# Minibinder mutations against a DUF2190 domain-containing protein

The target is a DUF2190 domain-containing protein.

Target sequence: MSALTQPRNTQQRTGDVHDFPVAAATTVHQGGLTVLNGGYAAPGTTAVGLIAVGRAEETATAVSAGDASVRVKRGTFKFANSVAADLIAQADVGADCYIVDDQTVAKTSSANTRSVAGKIVAVDSDGVWVSVGLGL

Starting binder sequence: SVNILEMRILVKDDKKIIKKQKKLIKKKFKVYKIGVKREKGKTYVVADIEEPYYFDAKEFIKAGAIAIFIIPKQ

Modelled complex:
Amino acid sequence: MSALTQPRNTQQRTGDVHDFPVAAATTVHQGGLTVLNGGYAAPGTTAVGLIAVGRAEETATAVSAGDASVRVKRGTFKFANSVAADLIAQADVGADCYIVDDQTVAKTSSANTRSVAGKIVAVDSDGVWVSVGLGL
Amino acid sequence: SVNILEMRILVKDDKKIIKKQKKLIKKKFKVYKIGVKREKGKTYVVADIEEPYYFDAKEFIKAGAIAIFIIPKQ
Repeated sequence: MSALTQPRNTQQRTGDVHDFPVAAATTVHQGGLTVLNGGYAAPGTTAVGLIAVGRAEETATAVSAGDASVRVKRGTFKFANSVAADLIAQADVGADCYIVDDQTVAKTSSANTRSVAGKIVAVDSDGVWVSVGLGL
Repeated sequence: SVNILEMRILVKDDKKIIKKQKKLIKKKFKVYKIGVKREKGKTYVVADIEEPYYFDAKEFIKAGAIAIFIIPKQ
């Protein structure tokens, strides 16, 4: 196949919810910050190389990789803030924040031991609004 | 004020496994409906349950669950 020499009817998807296959021996919990690790969905954790994909819309458990799929919504969601050096504040709005676990985000990558969760949208007294998902 | 969820457990189509899964669901949760659905060559034990305080997949897996889903009903 080569570059186009005429118009192309390129197919489109709409909506903010996509299914992802769940990793082996893994439960993704409804409401959790969900990541891909090697292309399989898992709960957000402190690890490198994770891709944040959104909030899980249901709980799903797989025994072998891909035995279950989980619906994940991209968007802006509120997660728990961290403390001390990792506390996210108003001045951090617009910057990346980082995954601590499937409900908690942090200001720093902790010496590149964390993966990006998404962009900080707003900070409340009880959490942080984060824009999470593919293409966001 | 009581949330009802749909639980679906993918299993092999085996009467003993289905029976074990039904027993486990009834043991662990308050059940409003329970049955079996077969869709596209796959067999699911399906139940309407009251939203649980805890969920642990281990017993269901030991009893033959291949995948477990807990889905909000709206």

All structures and changes in binding described here are computed predictions, and none has been measured.

## I61L

The first candidate carries I61L, in the binder's second helix, and the calculation strongly disfavors it. Binder Ile61 rests against target Val63, whereas the leucine variant cannot be placed reliably on the target. The two side chains are equal in size and both hydrophobic, so the position of the branch probably matters to the fit. The starting design remains the parent sequence.

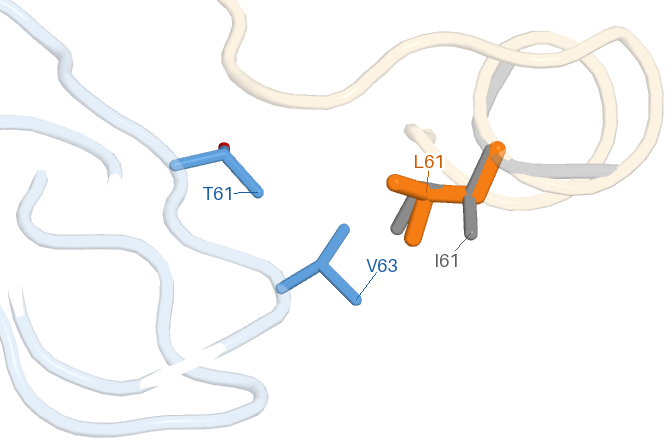
I61L overlaid on the parent's pose near target Thr61 and Val63, with the old side chain in gray, the new one in orange and target residues in blue. The close-ups each come from a single predicted structure, whose polar contacts are dashed; the text follows the consensus of the predictions, so the two can differ.

## I70N

I70N, on the binder's fourth strand, is also heavily disfavored. The backbone of binder Ile70 hydrogen-bonds to that of target Thr59, but with asparagine no dependable complex emerges. Asparagine has the same backbone groups, yet it is polar and a poorer strand former, so it may fail to hold them in place. Ile70 stays.

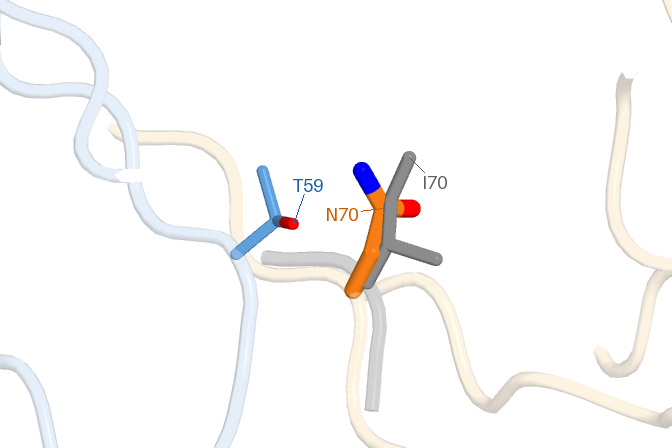
I70N beside target Thr59.

## A67G

The calculation disfavors A67G, on the same strand, by a wide margin. Binder Ala67 nestles against Asp67 and Ala68 in a target loop, and the glycine candidate's placement is uncertain. Removing the methyl group takes away packing surface and loosens the backbone, either of which could be responsible. The mutation is dropped.

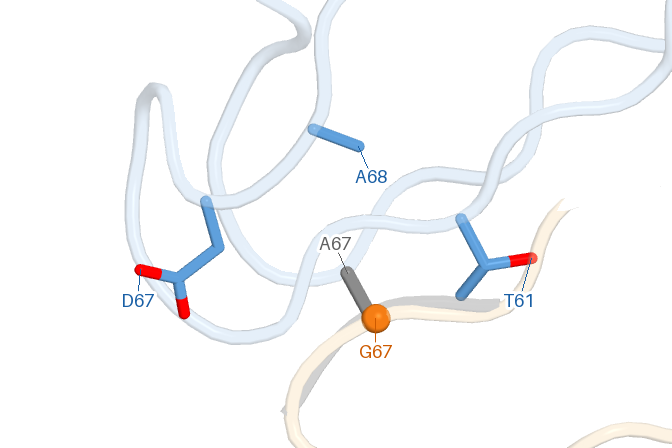
A67G overlaid on the parent's pose, with target Thr61, Asp67 and Ala68.

## I71R

I71R, further along the fourth strand, is favored by the calculation. Binder Ile71 only grazes target Glu58, while arginine lies against it and forms a salt bridge. Binder Pro72 loses its own contact with that glutamate, but pairing opposite charges appears to outweigh the loss. This candidate becomes the parent sequence.

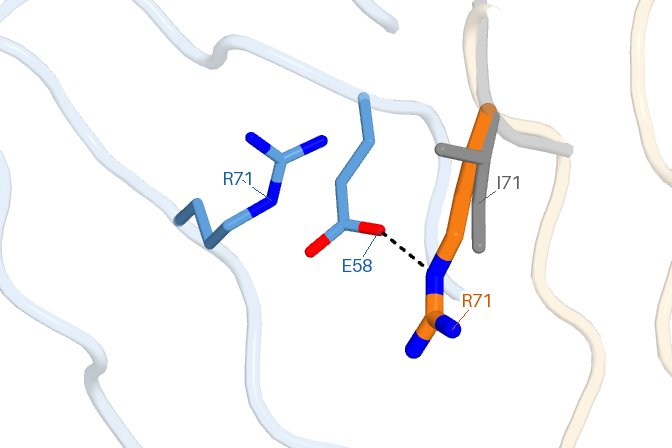
I71R with target Glu58 and the target's own Arg71.

## A67G

Made with binder Arg71 present, A67G is again strongly disfavored. The alanine still touches target Asp67 and Ala68 in the parent sequence, and glycine again leaves the binding mode unresolved. The added salt bridge evidently cannot compensate, and Ala67 is retained.

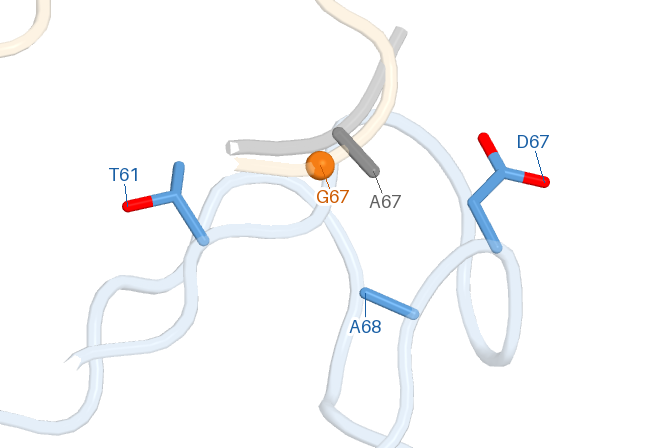
A67G near target Thr61, Asp67 and Ala68.

## F69K

The next candidate introduces F69K in the fourth strand, and the calculation favors it. Binder Phe69 lies on target Ala60 and Ala68. Lysine instead reaches target Glu58, packing against it in a salt bridge, and hydrogen-bonds to the backbone of target Ser69. Binder Arg71 gives up its salt bridge to Glu58, which suggests that position 69 is the better place from which to meet this charge. F69K joins I71R in the parent sequence.

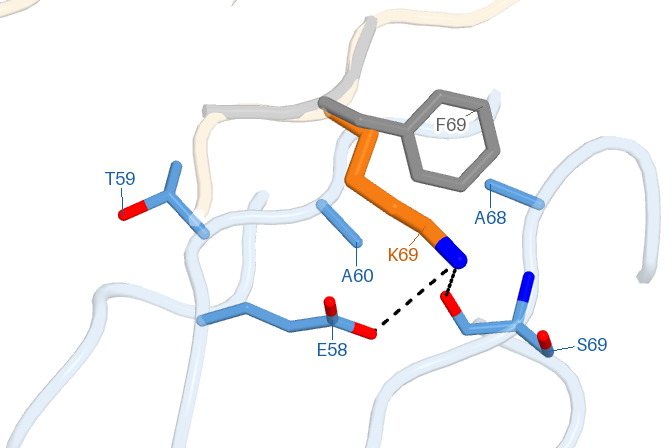
F69K among target Glu58, Thr59, Ala60, Ala68 and Ser69.

## R38K

R38K, in the binder's second strand, is neither favored nor disfavored. Neither residue makes a lasting contact with the target, and the positive charge is preserved, so there is little reason for predicted binding to shift. The parent sequence keeps Arg38.

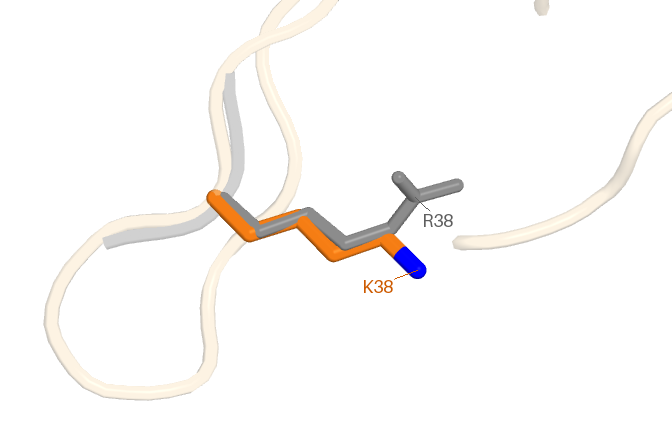
R38K, with no target residue near enough to be drawn.

## I66K

The calculation is essentially indifferent to I66K, in the fourth strand. Binder Ile66 forms a backbone hydrogen bond with target Val63 and leans on target Asp67. Lysine keeps the bond and loses the packing, implying that this position contributes mainly through its backbone. The mutation is not carried forward.

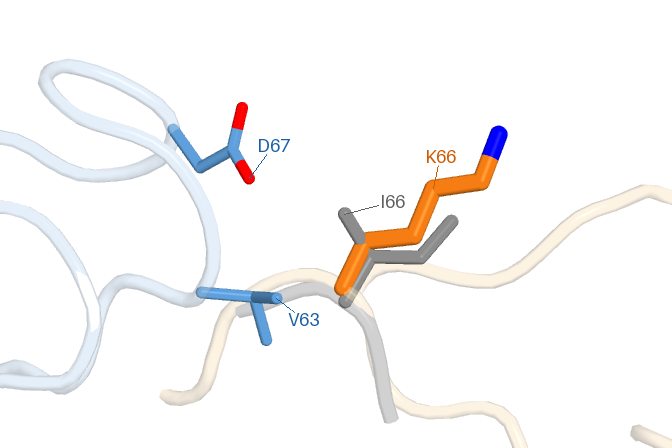
I66K with target Val63 and Asp67.

## A67R

A67R is sharply disfavored by the calculation. In the current parent sequence, binder Ala67 sits against target Asp67. Arginine might be expected to pair with that acid, but the candidate has no trustworthy bound arrangement. There may simply be too little room for a long side chain, and alanine is kept.

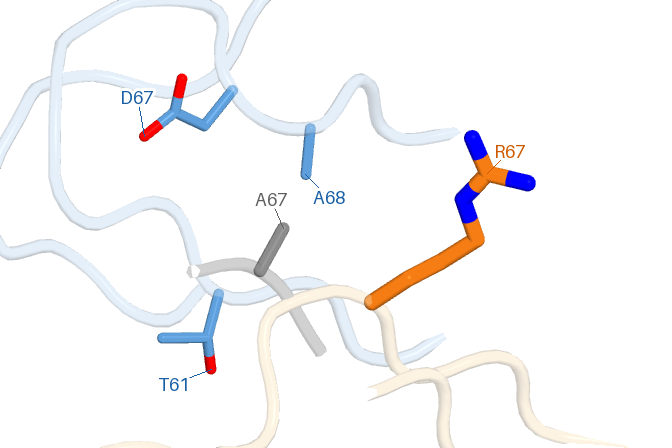
A67R overlaid on the parent's pose, with target Thr61, Asp67 and Ala68.

## A67L

A67L puts an uncharged side chain at the same position and is strongly disfavored too. The alanine's contact with target Asp67 gives way to a complex too uncertain to interpret. Since leucine fares as poorly as arginine, bulk is a likelier shared cause than charge. The parent sequence is unchanged.

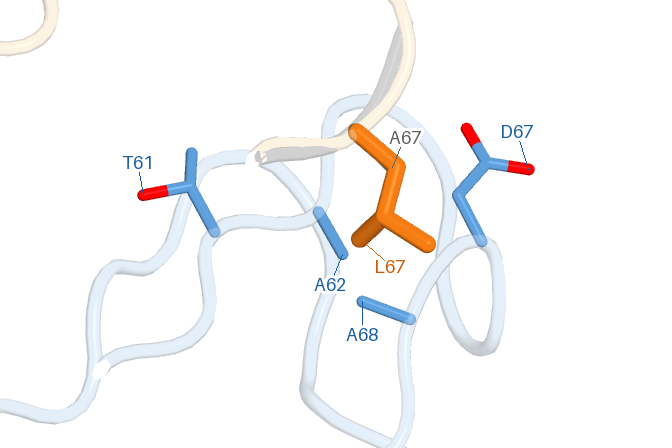
A67L overlaid on the parent's pose, with target Thr61, Ala62, Asp67 and Ala68.

## F55A

The calculation heavily disfavors F55A, in a binder loop. The ring of Phe55 covers target Thr27 and Thr59, while alanine has no stable contact with the target. Binder Ala57 and Ile68 also lose their packing against target Thr61, although binder Ile66 gains some against target Val63. The ring seems both to bury surface and to set how the binder sits, and it is retained.

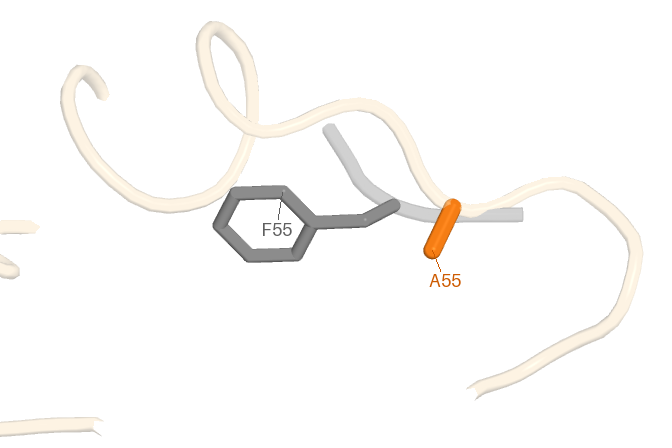
F55A with the parent binder overlaid on the new pose and no target residue near enough to be drawn.

## A67Y

The A67Y candidate is disfavored by a large margin. Where binder Ala67 fits against target Asp67, tyrosine yields no credible docking. Its hydroxyl could in principle bond to the aspartate, but the ring probably crowds the target loop. It is not adopted.

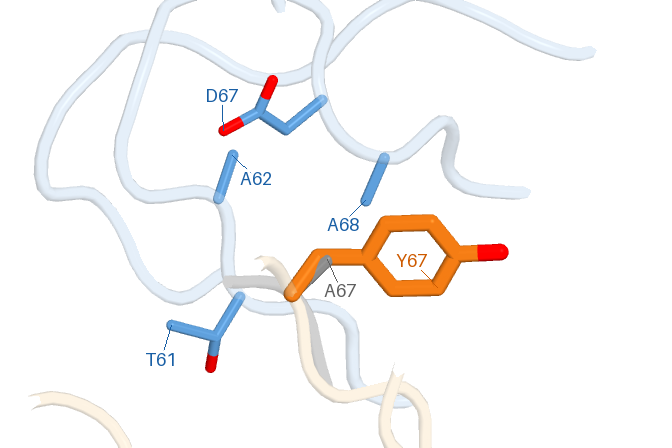
A67Y near target Thr61, Ala62, Asp67 and Ala68.

## I70R

I70R comes out strongly disfavored. The parent sequence pairs the backbone of binder Ile70 with target Thr59, and with arginine the binder's position can no longer be assigned with confidence. As with asparagine, losing a hydrophobic, beta-branched side chain may unsettle the strand. Ile70 remains.

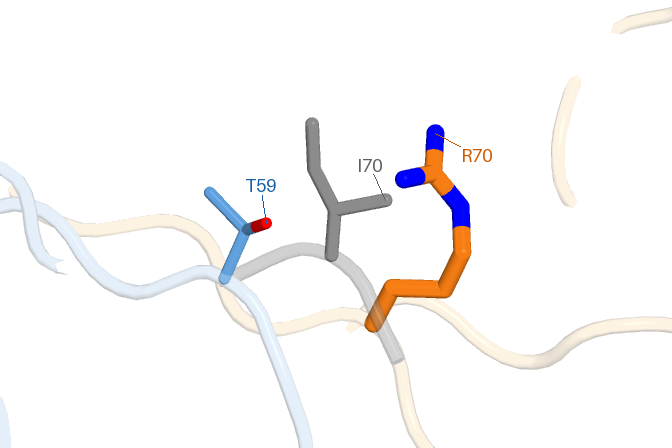
I70R beside target Thr59.

## A67F

With A67F, the calculation again returns a heavily disfavored candidate. No reliable complex shows what replaces the contact between binder Ala67 and target Asp67. Phenylalanine lacks tyrosine's hydroxyl and is likewise rejected, which supports size as the difficulty. The parent sequence keeps alanine.

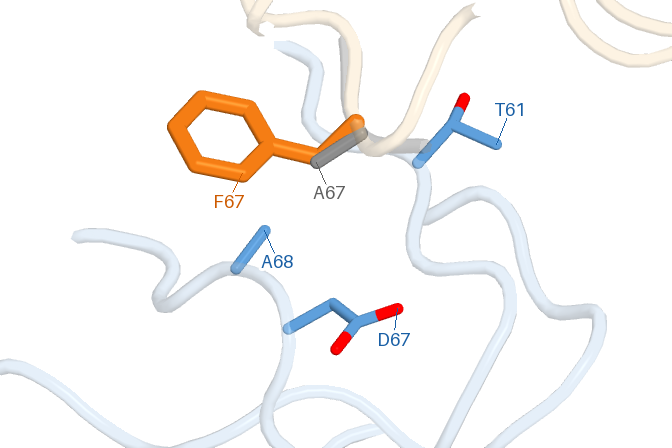
A67F near target Thr61, Asp67 and Ala68.

## I70F

I70F keeps the position hydrophobic and is strongly disfavored by the calculation. Binder Phe70 preserves the backbone bond to target Thr59 and adds packing against it. Binder Lys69 gains a hydrogen bond to target Ser69, and binder Arg71 regains its salt bridge with target Glu58.

However, binder Arg71 also approaches the like-charged target Arg71, binder Phe55 leaves target Thr27 and Thr59, and binder Ala57 leaves target Thr61. The new ring may displace Phe55 at a cost that the added contacts do not repay. The mutation is dropped.

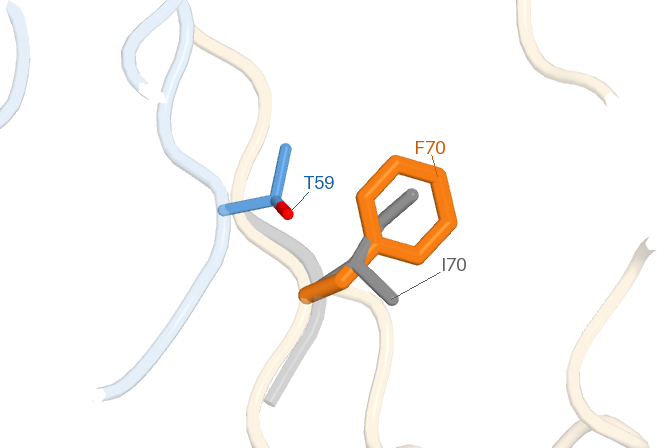
I70F beside target Thr59.

## L5M

The calculation favors L5M, in the binder's first strand. Leu5 has no persistent contact with the target, and methionine just brushes target Gln30. Its flexible, unbranched chain may reach a little further, but so faint a contact does not fully explain the result. L5M is added to the parent sequence.

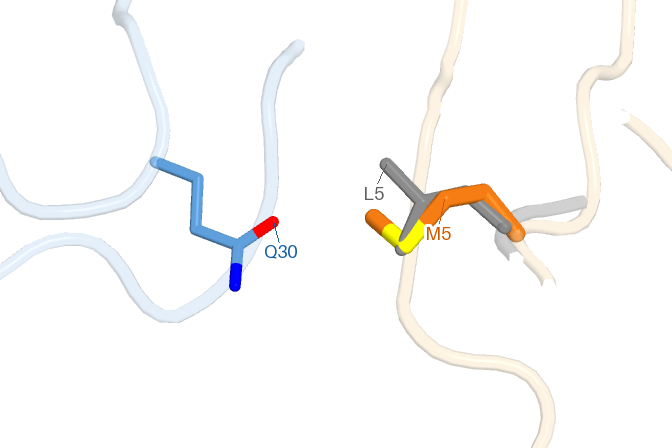
L5M near target Gln30.

## M5S

M5S comes out about level with the parent sequence. Serine gives up the light touch of binder Met5 on target Gln30 at no evident cost, which argues against that contact being the source of methionine's advantage over leucine. Met5 is kept.

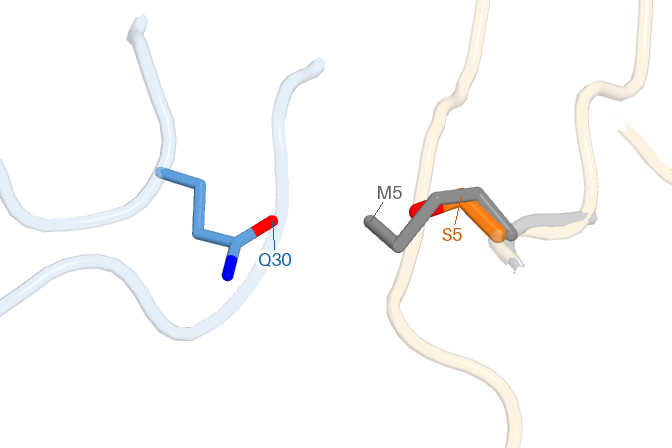
M5S near target Gln30.

## I68K

I68K, in the fourth strand, is sharply disfavored by the calculation. Binder Ile68 both packs against target Thr61 and hydrogen-bonds to it backbone to backbone, while the lysine candidate finds no well-defined seat on the target. A flexible, charged side chain probably supports this pairing poorly. Ile68 stays.

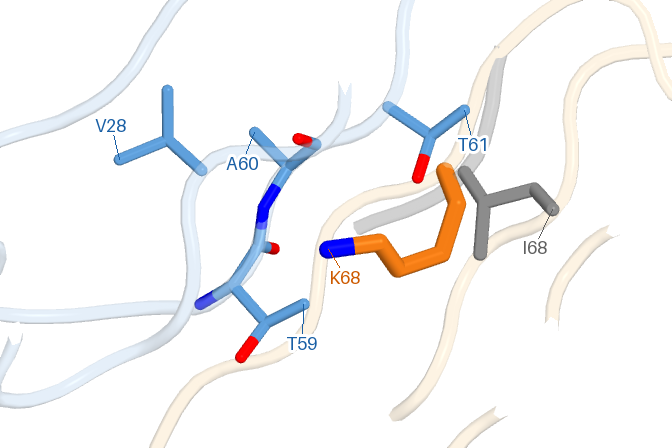
I68K overlaid on the parent's pose, with target Val28, Thr59, Ala60 and Thr61.

## R71K

R71K makes no appreciable difference to the calculation. In this parent sequence binder Arg71 only skims target Glu58, and lysine settles more closely against it. With binder Lys69 already supplying the salt bridge, either positive residue seems adequate at position 71. Arg71 is retained.

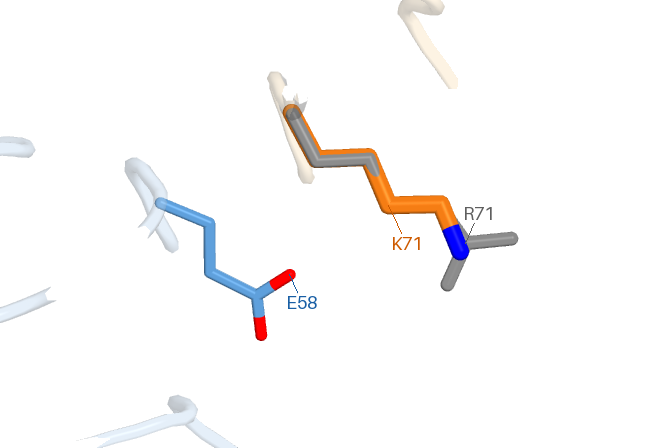
R71K beside target Glu58.

## L5M, F69K and I71R together

The best design overall combines L5M, F69K and I71R. The calculation strongly favors it over the starting design, and its interface is predicted with confidence.

Final binder sequence: SVNIMEMRILVKDDKKIIKKQKKLIKKKFKVYKIGVKREKGKTYVVADIEEPYYFDAKEFIKAGAIAIKIRPKQ

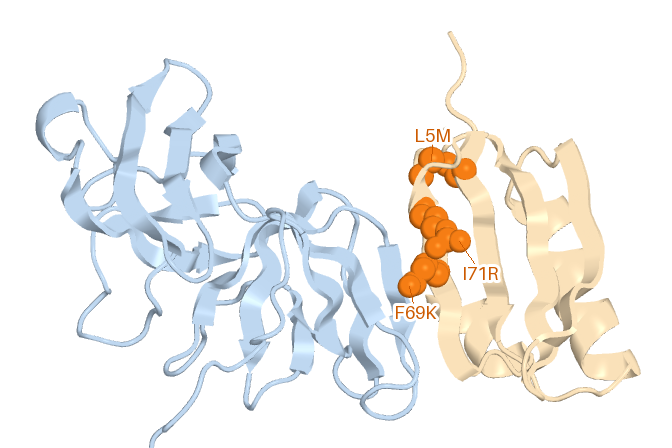
The whole final complex, with the target in pale blue, the binder in pale orange and the side chains changed by L5M, F69K and I71R as orange spheres.

## What the target wants from a binder

The predictions favor a binder strand that pairs with the target's backbone, joining binder positions 66, 68 and 70 to target Val63, Thr61 and Thr59, respectively. Position 66 tolerates lysine, but isoleucine is preferred over lysine at 68 and over asparagine, arginine or phenylalanine at 70. Binder position 67, against target Asp67 and Ala68, calls for alanine, as glycine and every larger residue tried are strongly disfavored.

Beside the strand, the predictions favor keeping the ring of binder Phe55 over target Thr27 and Thr59, and binder Ile61 against target Val63, where even leucine is a poor substitute. Near target Glu58 they favor positive charge, with lysine at binder position 69 and arginine or lysine at 71. Methionine or serine serves at binder position 5, for reasons the contacts leave unclear. The changes to avoid, by these predictions, are those that crowd position 67, replace the isoleucines at 61, 68 and 70, or gain new contacts at the expense of Phe55's packing.